Designing a nanobody against putative copper-importing P-type ATPase A

An aspartate on a loop sits in the middle of this site on putative copper-importing P-type ATPase A from Methanobacteriales, between an acidic helix and a short hydrophobic strand. Every structure and binding effect described here is computed, and none is measured.

The target, possibly a single domain: MLKKAVVFDIAGTLIKRCRAVKNINTGKLSESGSLELVDKLGNSALVVMQIDTRKSIMKADPKEKLYDFLTNNAIDVDISYSSSNIRKNDILKKLKDNTVTMKEFQNVASYLKKKNNFIQLCSGSAFLFNVSNDEIEYIIAAGGQIFPHVACVIQTLKNQGIEPFIASGDRKESLHEIGKIINIPKENIFDTANTLRKEKIVVELKSRYKVMMVGNGPNDILAFKKADLSVLTLEQNEPISQSIIDEVDIVINNITELLDINF

The starting nanobody: QVQLQESGGGLVQAGGSLRLSCAASGNIDRFNLLGWYRQAPGKEREFVAAILGRGRTNYADSVKGRFTISRDNAKNTVYLQMNSLKPEDTAVYYCASGRNRYWGQGTQVTVSS

Co-folded model of the target and the binder:
Amino acid sequence: MLKKAVVFDIAGTLIKRCRAVKNINTGKLSESGSLELVDKLGNSALVVMQIDTRKSIMKADPKEKLYDFLTNNAIDVDISYSSSNIRKNDILKKLKDNTVTMKEFQNVASYLKKKNNFIQLCSGSAFLFNVSNDEIEYIIAAGGQIFPHVACVIQTLKNQGIEPFIASGDRKESLHEIGKIINIPKENIFDTANTLRKEKIVVELKSRYKVMMVGNGPNDILAFKKADLSVLTLEQNEPISQSIIDEVDIVINNITELLDINF
Amino acid sequence: QVQLQESGGGLVQAGGSLRLSCAASGNIDRFNLLGWYRQAPGKEREFVAAILGRGRTNYADSVKGRFTISRDNAKNTVYLQMNSLKPEDTAVYYCASGRNRYWGQGTQVTVSS
């Protein structure tokens, strides 16, 4: 009798990508799209801070100015999207006199966490810089929340004799935290897995198992192609390209529907 | 083992409408992905439409706004409503399931000018 395994992607598959945005001028918090804000504002840049929000930003002195926090900790920034030709070094120079403090970044991250009780973050922080007036207009926090019922679904699959695995491009420490919460042992977790690595993991597991692949994005496409059964989840509710659709057998709307699939 | 049977093709004037049906049988249920593809003479088979669930659908750019895919889970049947037909829509239309591993025999749609 052939053993059965399920390989899960993480972001968008088991973890909802979550975002919170604060308008600095009004104090209004929302979940608006950050790219929409750049286009709507015009002459602006979305600047991503290259540091973990949970482990660093949340521990900062809330009164510390953003410029001082960045320079005192040698934190790099990148422009991820822009409607302007401004360079990151020009933004950094203009931030020297800016009065936005780390409290603002902490408030947005706390709002995100409050709205999403079980965030186990691949967390990030960013700001939207208005080039016309040299001001920060929005603060952005991003993270992930385990979808409802994931731990229960995984336990039920285990009780049916189906071995769960994770294959994700995310970092080892983050995936091990998630695995602990949802009861996937770290020996079944494959971190730092790009599209090619995910394919190889599925092929290798097929030597011992009948393999189901569950995913949601373009980095799963090769793993879908090689799996014995390929499942696309729509729970993240994002656009799906036809190239992914061509490589799947099953479509589910949420993770609990896995329990109704005959595998 | 999935079996797919297309019907509803035929000859129609440009600007007209047709409704294609695909009856699915065998080891298939509401979770199985079903879609429509087409192949014009001398061309590669191309994607037309797929139904994903929760009212989610996916369409080729060339048919958006003119074609509508729907599914009757009780009958395991997928429909393609084709409106505002153009001569370039002339093709054999295929229903497909899974990673395009199960195909129907196809139904001819001919749109005359």
């Amino acid at each position: 009798m052939l053993k059965k395994a399920v390989v899960f992607d993480i972001a968008g598959t088991l973890i909802k990508r979550c975002r919170a945005v604060k308008n600095i001028n009004t104090g209004k918090l929302s979940e608006s799209g950050s790219l929409e804000l750049v286009d709507k504002l015009g002459n602006s840049a979305l600047v991503v801070m290259q540091i973990d929000t949970r482990k660093s930003i949340m521990k900062a002195d809330p009164k510390e100015k953003l410029y001082d926090f960045l320079t005192n900790n040698a934190i790099d920034v990148d422009i991820s999207y822009s409607s302007s030709n401004i360079r990151k070094n020009d933004i950094l120079k203009k931030l020297k006199d800016n009065t936005v403090t780390m409290k603002e970044f902490q408030n947005v991250a706390s709002y995100l966490k409050k709205k999403n009780n079980f965030i186990q973050l691949c967390s990030g922080s960013a700001f939207l810089f208005n080039v016309s007036n040299d001001e920060i207009e929005y603060i952005i926090a991003a993270g992930g929340q385990i979808f409802p019922h994931v731990a229960c679904v995984i336990q039920t699959l285990k009780n049916q004799g189906i071995e769960p695995f994770i294959a994700s491009g995310d970092r080892k420490e983050s995936l091990h935290e998630i695995g602990k919460i949802i009861n996937i042992p770290k020996e079944n977790i494959f971190d730092t897995a790009n599209t090619l690595r995910k394919e190889k993991i599925v092929v290798e597991l097929k030597s011992r198992y009948k393999v189901m692949m569950v995913g949601n994005g373009p980095n799963d496409i090769l793993a879908f192609k090689k799996a014995d059964l390929s499942v696309l989840t729509l729970e993240q509710n994002e656009p799906i390209s036809q190239s992914i659709i061509d490589e799947v057998d099953i479509v589910i709307n949420n993770i609990t529907e896995l329990l109704d699939i005959n595998f | 083992q999935v079996q797919l049977q297309e019907s509803g093709g035929g000859l129609v004037q440009a600007g007209g409408s047709l409704r294609l049906s695909c009856a699915a049988s065998g080891n298939i249920d509401r979770f199985n992905l079903l879609g429509w593809y087409r192949q014009a003479p001398g061309k590669e088979r191309e994607f037309v439409a797929a139904i994903l669930g929760r009212g989610r659908t996916n369409y080729a750019d060339s048919v958006k706004g003119r074609f509508t895919i729907s599914r009757d889970n009780a009958k395991n049947t997928v429909y393609l409503q084709m409106n505002s037909l153009k001569p370039e829509d002339t093709a054999v239309y295929y229903c497909a399931s899974g990673r395009n591993r199960y195909w129907g025999q196809g139904t001819q749609v001919t749109v005359s000018s």

Numbering is sequential along each chain and follows no antibody scheme. At the start, the binder's CDR1 forms backbone hydrogen bonds with that aspartate, Asp249, and with target Val251. CDR2 lies against target Ile245 and Val251, and Arg99 of CDR3 makes a salt bridge to Asp249. All changes are in the binder, and each mutant is compared with the parent, the best design so far.

1. Asn100 in CDR3 only grazes target Asp246. Assume N100F is introduced: is binding predicted to drop? Yes, it is, and the parent stays. The mutant has no reliable pose to inspect, but a large nonpolar ring may be a poor neighbour for a carboxylate.

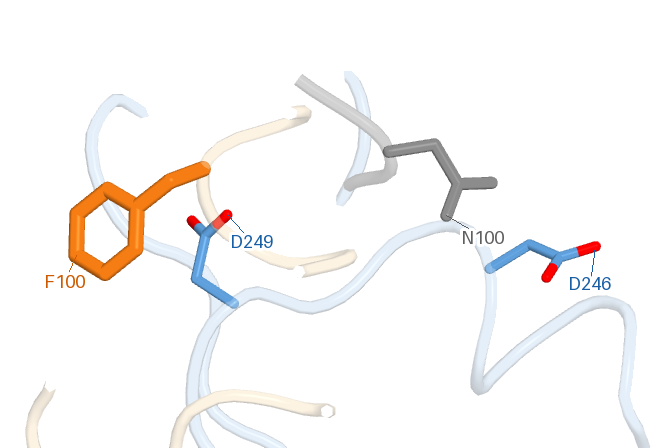
N100F laid onto the parent's pose near target Asp246 and Asp249, with the old side chain gray, the new one orange and target residues blue. The close-ups each come from a single predicted structure, whose polar contacts are dashed; the text goes by what most predictions agree on, which may be fewer bonds.

2. In CDR2, Gly53 brushes target Leu234 and Asn253, and Arg54 rests against Asn253. Gly98 in CDR3 skims target Val248 and Asp249. What happens when the binder carries G53R, R54Y and G98F? Binding probably deteriorates, so the parent stays. The mutant cannot be placed with confidence. Bulk in place of glycine may crowd the interface, though no single change can be blamed.

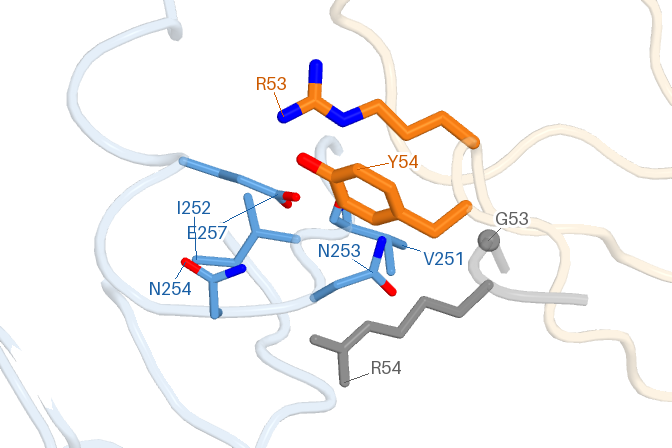
G53R and R54Y laid onto the parent's pose near target Val251, Asn253 and Glu257.

3. Leu33 in CDR1 lies against target Ile245 and Val251, and its backbone hydrogen-bonds to that of Asp249. Is the L33F mutant predicted to be the better binder? No, it is predicted to be worse and is dropped. Its placement is uncertain, but a rigid ring may be too large where the two backbones come so close.

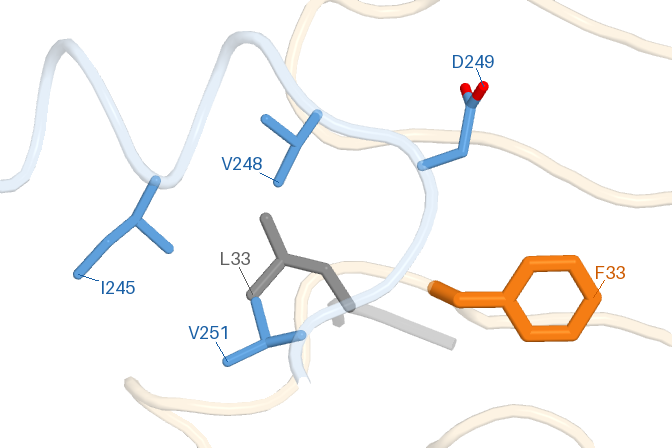
L33F with target Ile245, Val248, Asp249 and Val251.

4. Next to Leu33, Asn32 makes only glancing contact with target Asp249 and Ile250. Is it correct to say that N32Y with L33V outperforms the parent? Yes, in the prediction it does, and it becomes the parent. Tyr32 lies against Asp249 and Ile250, while Val33 keeps leucine's contacts and adds Ile250. Binder Arg99 gains a hydrogen bond to target Ser230, and Arg56 loses one to target Glu238. A broad ring beside a compact, strand-favoring valine plausibly fits more closely, but the two share the credit.

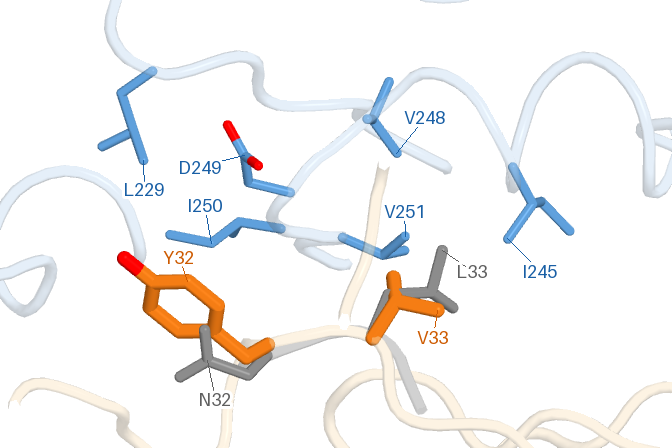
N32Y and L33V with target Ile245, Asp249, Ile250 and Val251.

5. Asn100 still has only slight contact with target Asp246. Would N100K make the binder better? Probably, yes, and the change is carried forward. Lys100 lies against Asp246. No salt bridge appears, but a flexible, positive side chain likely suits this acidic surface better than asparagine or phenylalanine.

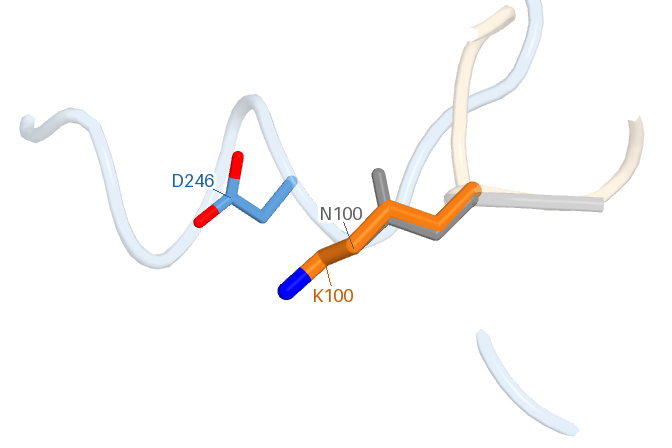
N100K with target Asp246.

6. Phe31 in CDR1 covers target Ile250, Glu257 and Asp260, with a backbone hydrogen bond to Val251. Asn58 in CDR2 hydrogen-bonds to target Gln242, and Lys100 touches Asp246. Does combining F31N, N58Y and K100G improve predicted binding? No, it makes it far worse, and the parent stays. Asn31 retains only Ile250, Tyr58 trades the hydrogen bond for contact with Ile245, and Gly100 has no lasting partner. These losses probably add up, in unknown shares.

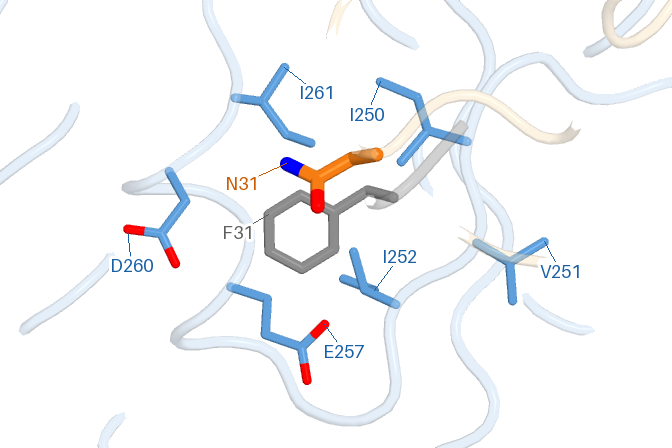
F31N with target Ile250, Val251, Glu257 and Asp260.

7. Phe31 again faces target Ile250, Glu257 and Asp260, and Asn58 bonds to Gln242. Assume F31R and N58Y are introduced: is binding predicted to drop? No, it stays about level, and the parent is retained. Arg31 keeps the backbone bond to Val251 and forms salt bridges with Glu257 and Asp260, while Tyr58 lies across Gln242 and Ile245. The new charge pairs may just offset the loss of Asn58's hydrogen bond and some nonpolar contact with Ile250.

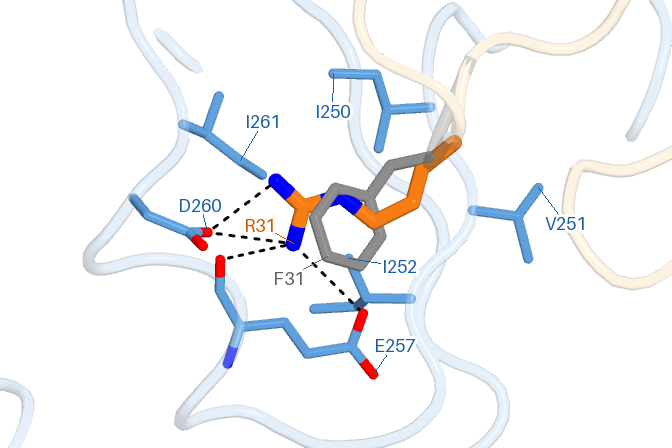
F31R with target Ile250, Val251, Glu257 and Asp260.

8. Tyr32 covers target Asp249 and Ile250. Val33 touches Ile250 and Val251 and pairs with the Asp249 backbone, while Leu52 in CDR2 meets Ile245 and Val251. What happens with Y32P, V33P and L52N? Binding probably deteriorates sharply, and the mutant is discarded. No dependable pose emerges. Proline lacks the amide hydrogen used in backbone pairing, and asparagine is polar for this hydrophobic patch, so any of the changes could contribute.

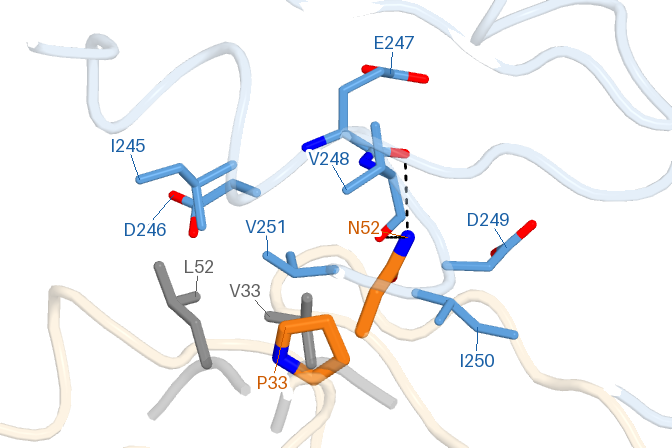
V33P and L52N with target Ile245, Asp249, Ile250 and Val251.

9. Asn58 hydrogen-bonds to target Gln242. Is the mutant with N58Y alone predicted to be the better binder? No, it is predicted to be worse, so Asn58 remains. Tyr58 touches Ile245 but not Gln242, and binder Leu52 loses its contact with Ile245. The ring apparently fails to repay these losses, which suggests that F31R compensates for it in mutant 7.

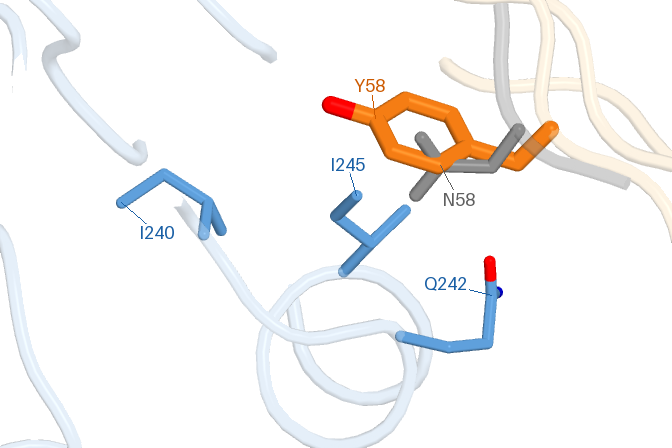
N58Y with target Ile240, Gln242 and Ile245.

10. Arg101 in CDR3 forms a salt bridge with target Asp249 and a hydrogen bond to the Asp228 backbone. Phe31 and Asn58 sit as before. Is it correct to say that F31R, N58Y and R101G together outperform the parent? Yes, as modelled, and all three are carried forward. Arg31 and Tyr58 repeat their contacts from mutant 7, and Gly101 only skims Asp249. The pose shifts, bringing binder Phe47 against target Asp246 and giving Arg99 a hydrogen bond to its backbone. Only R101G separates this design from mutant 7, so it appears to tip the balance, perhaps by letting the neighbouring basic residues settle better.

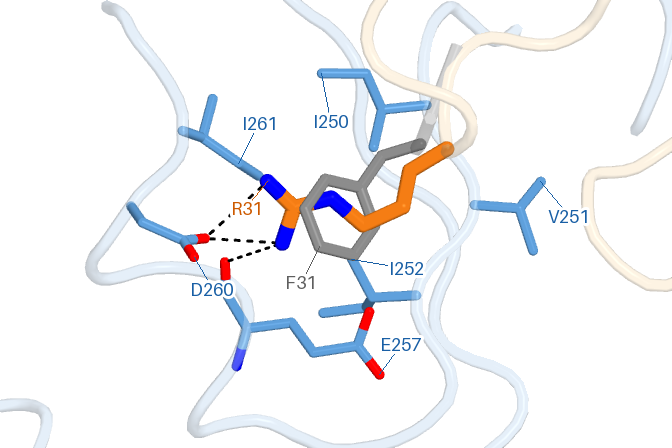
F31R with target Ile250, Val251, Glu257 and Asp260.

11. In the shifted pose, Lys100 forms a salt bridge with target Asp249, touches Asp228, and hydrogen-bonds to Ser230 and the Phe224 backbone. Would K100G make the binder better? Probably not: it looks far worse, and lysine stays. Gly100 holds no steady contact, and Arg99 loses its bonds to Asp246 and Val248. Lysine seems both to anchor CDR3 and to position its neighbour.

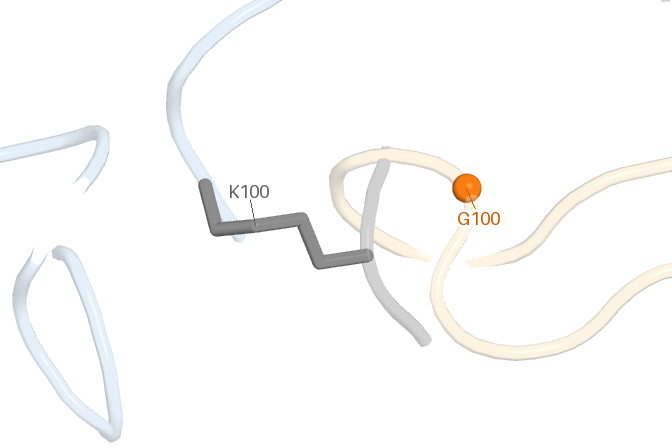
K100G with the parent laid onto the mutant's pose, and no target residue near enough to be drawn.

12. Tyr32 spans target Asp249 and Ile250. Does Y32L improve predicted binding? No, it makes it much worse, and tyrosine stays. Leu32 reaches only Ile250, and although Val33 now touches Asp249, Arg99 loses its backbone bond to target Val248. Hydrophobicity alone seems insufficient here, and the ring's breadth may be what covers both residues.

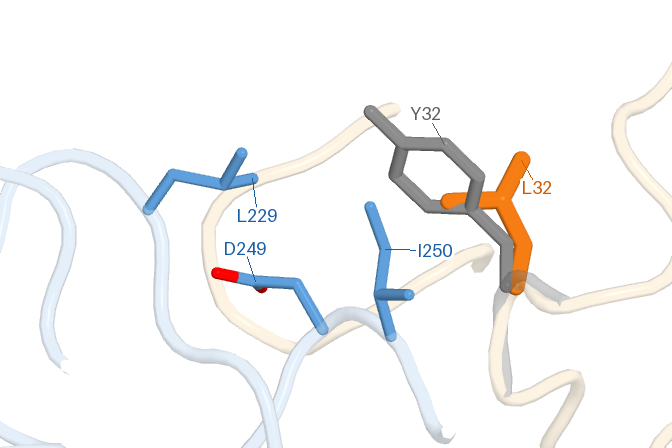
Y32L with target Leu229, Asp249 and Ile250.

13. Arg54 rests against target Asn253. Arg99 forms a salt bridge with Asp246 and hydrogen bonds with Asp246, Val248 and Asp249. Assume R54Y and R99K are introduced: is binding predicted to drop? Yes, steeply, and the parent stays. Tyr54 keeps Asn253 and adds a hydrogen bond to Glu257. Lys99 abandons Asp246 for the region around Phe224 and Lys225, while Lys100 loses its bonds to Phe224 and Ser230. Disruption of CDR3 is the likelier cause, although R99K is not tested alone.

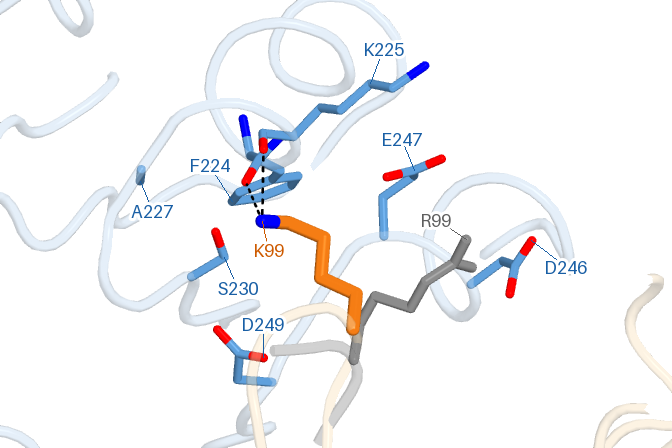
R99K with target Phe224, Lys225, Asp246, Glu247 and Asp249.

14. Tyr58 lies across target Gln242 and Ile245. What happens when the binder carries Y58G? Binding probably deteriorates greatly, so tyrosine stays. Gly58 hardly reaches either residue, and binder Phe47 also loses Gln242. This position seems to need a side chain that engages Gln242, as asparagine does earlier and tyrosine does in this parent.

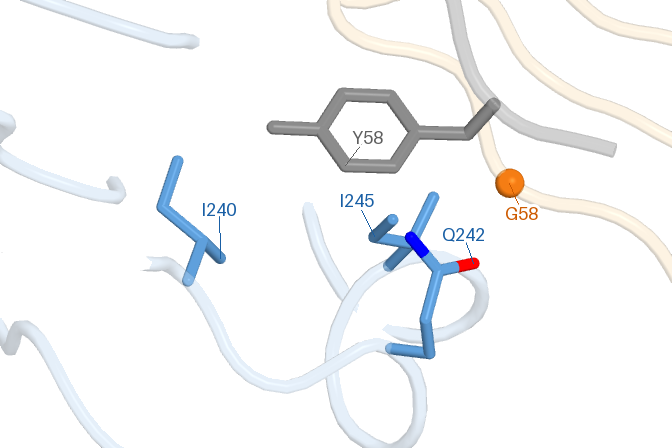
Y58G with target Ile240, Gln242 and Ile245.

15. Tyr32 covers target Asp249 and Ile250, Arg54 touches Asn253, and Tyr58 meets Gln242 and Ile245. Is the mutant with Y32F, R54P and Y58D predicted to be the better binder? No, it is predicted to be far worse and is dropped. Its pose is too uncertain to explain why. Proline may distort CDR2 and the acidic surface may repel aspartate, so the value of Tyr32's hydroxyl remains unknown.

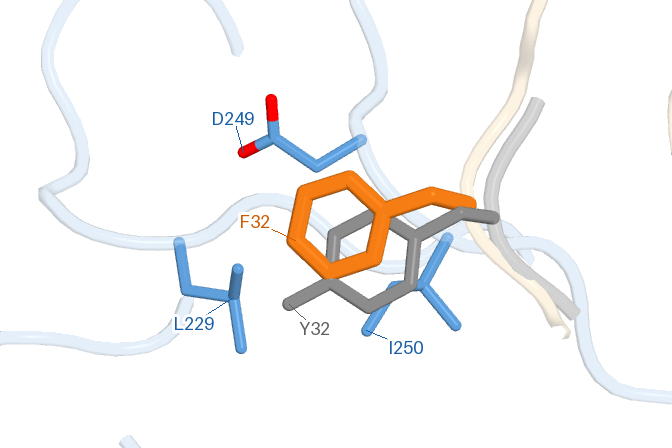
Y32F with target Leu229, Asp249 and Ile250.

The best design is mutant 10, carrying F31R, N32Y, L33V, N58Y, N100K and R101G. Its interface is modelled with confidence, and it is predicted to bind far better than the starting nanobody.

Its sequence: QVQLQESGGGLVQAGGSLRLSCAASGNIDRRYVLGWYRQAPGKEREFVAAILGRGRTYYADSVKGRFTISRDNAKNTVYLQMNSLKPEDTAVYYCASGRKGYWGQGTQVTVSS

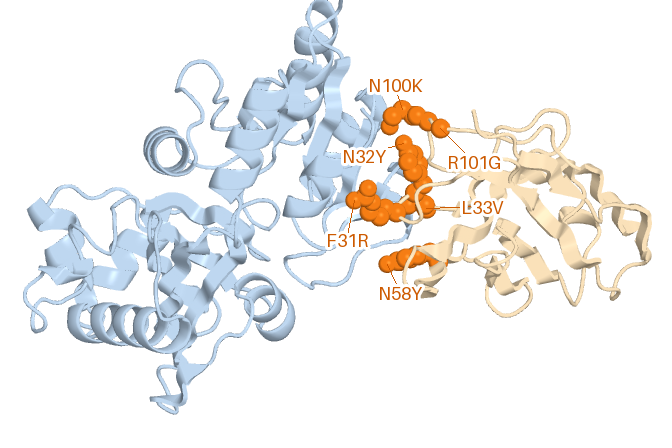
The final complex, with the target pale blue, the binder pale orange and side chains that differ from the start as orange spheres.

The predictions favor a binder that pairs its CDR1 backbone with target Asp249 and Val251 and places positive charges against the surrounding acids: Arg31 at Glu257 and Asp260, Arg99 at Asp246, and Lys100 at Asp249. Between these, they favor tyrosine at binder position 32, a modest aliphatic residue at 33, and leucine at 52 against target Ile245 and Val251. Tyr58 serves at Gln242 and Ile245 when accompanied by Arg31 and Gly101, and that glycine suggests that not every available salt bridge is worth keeping.

The predictions disfavor phenylalanine at 33 or 100, leucine at 32, and glycine at 58 or 100. Prolines in CDR1 or CDR2, bulk at 53 and 98, lysine at 99 and aspartate at 58 also warrant caution, though each is tested only alongside other changes.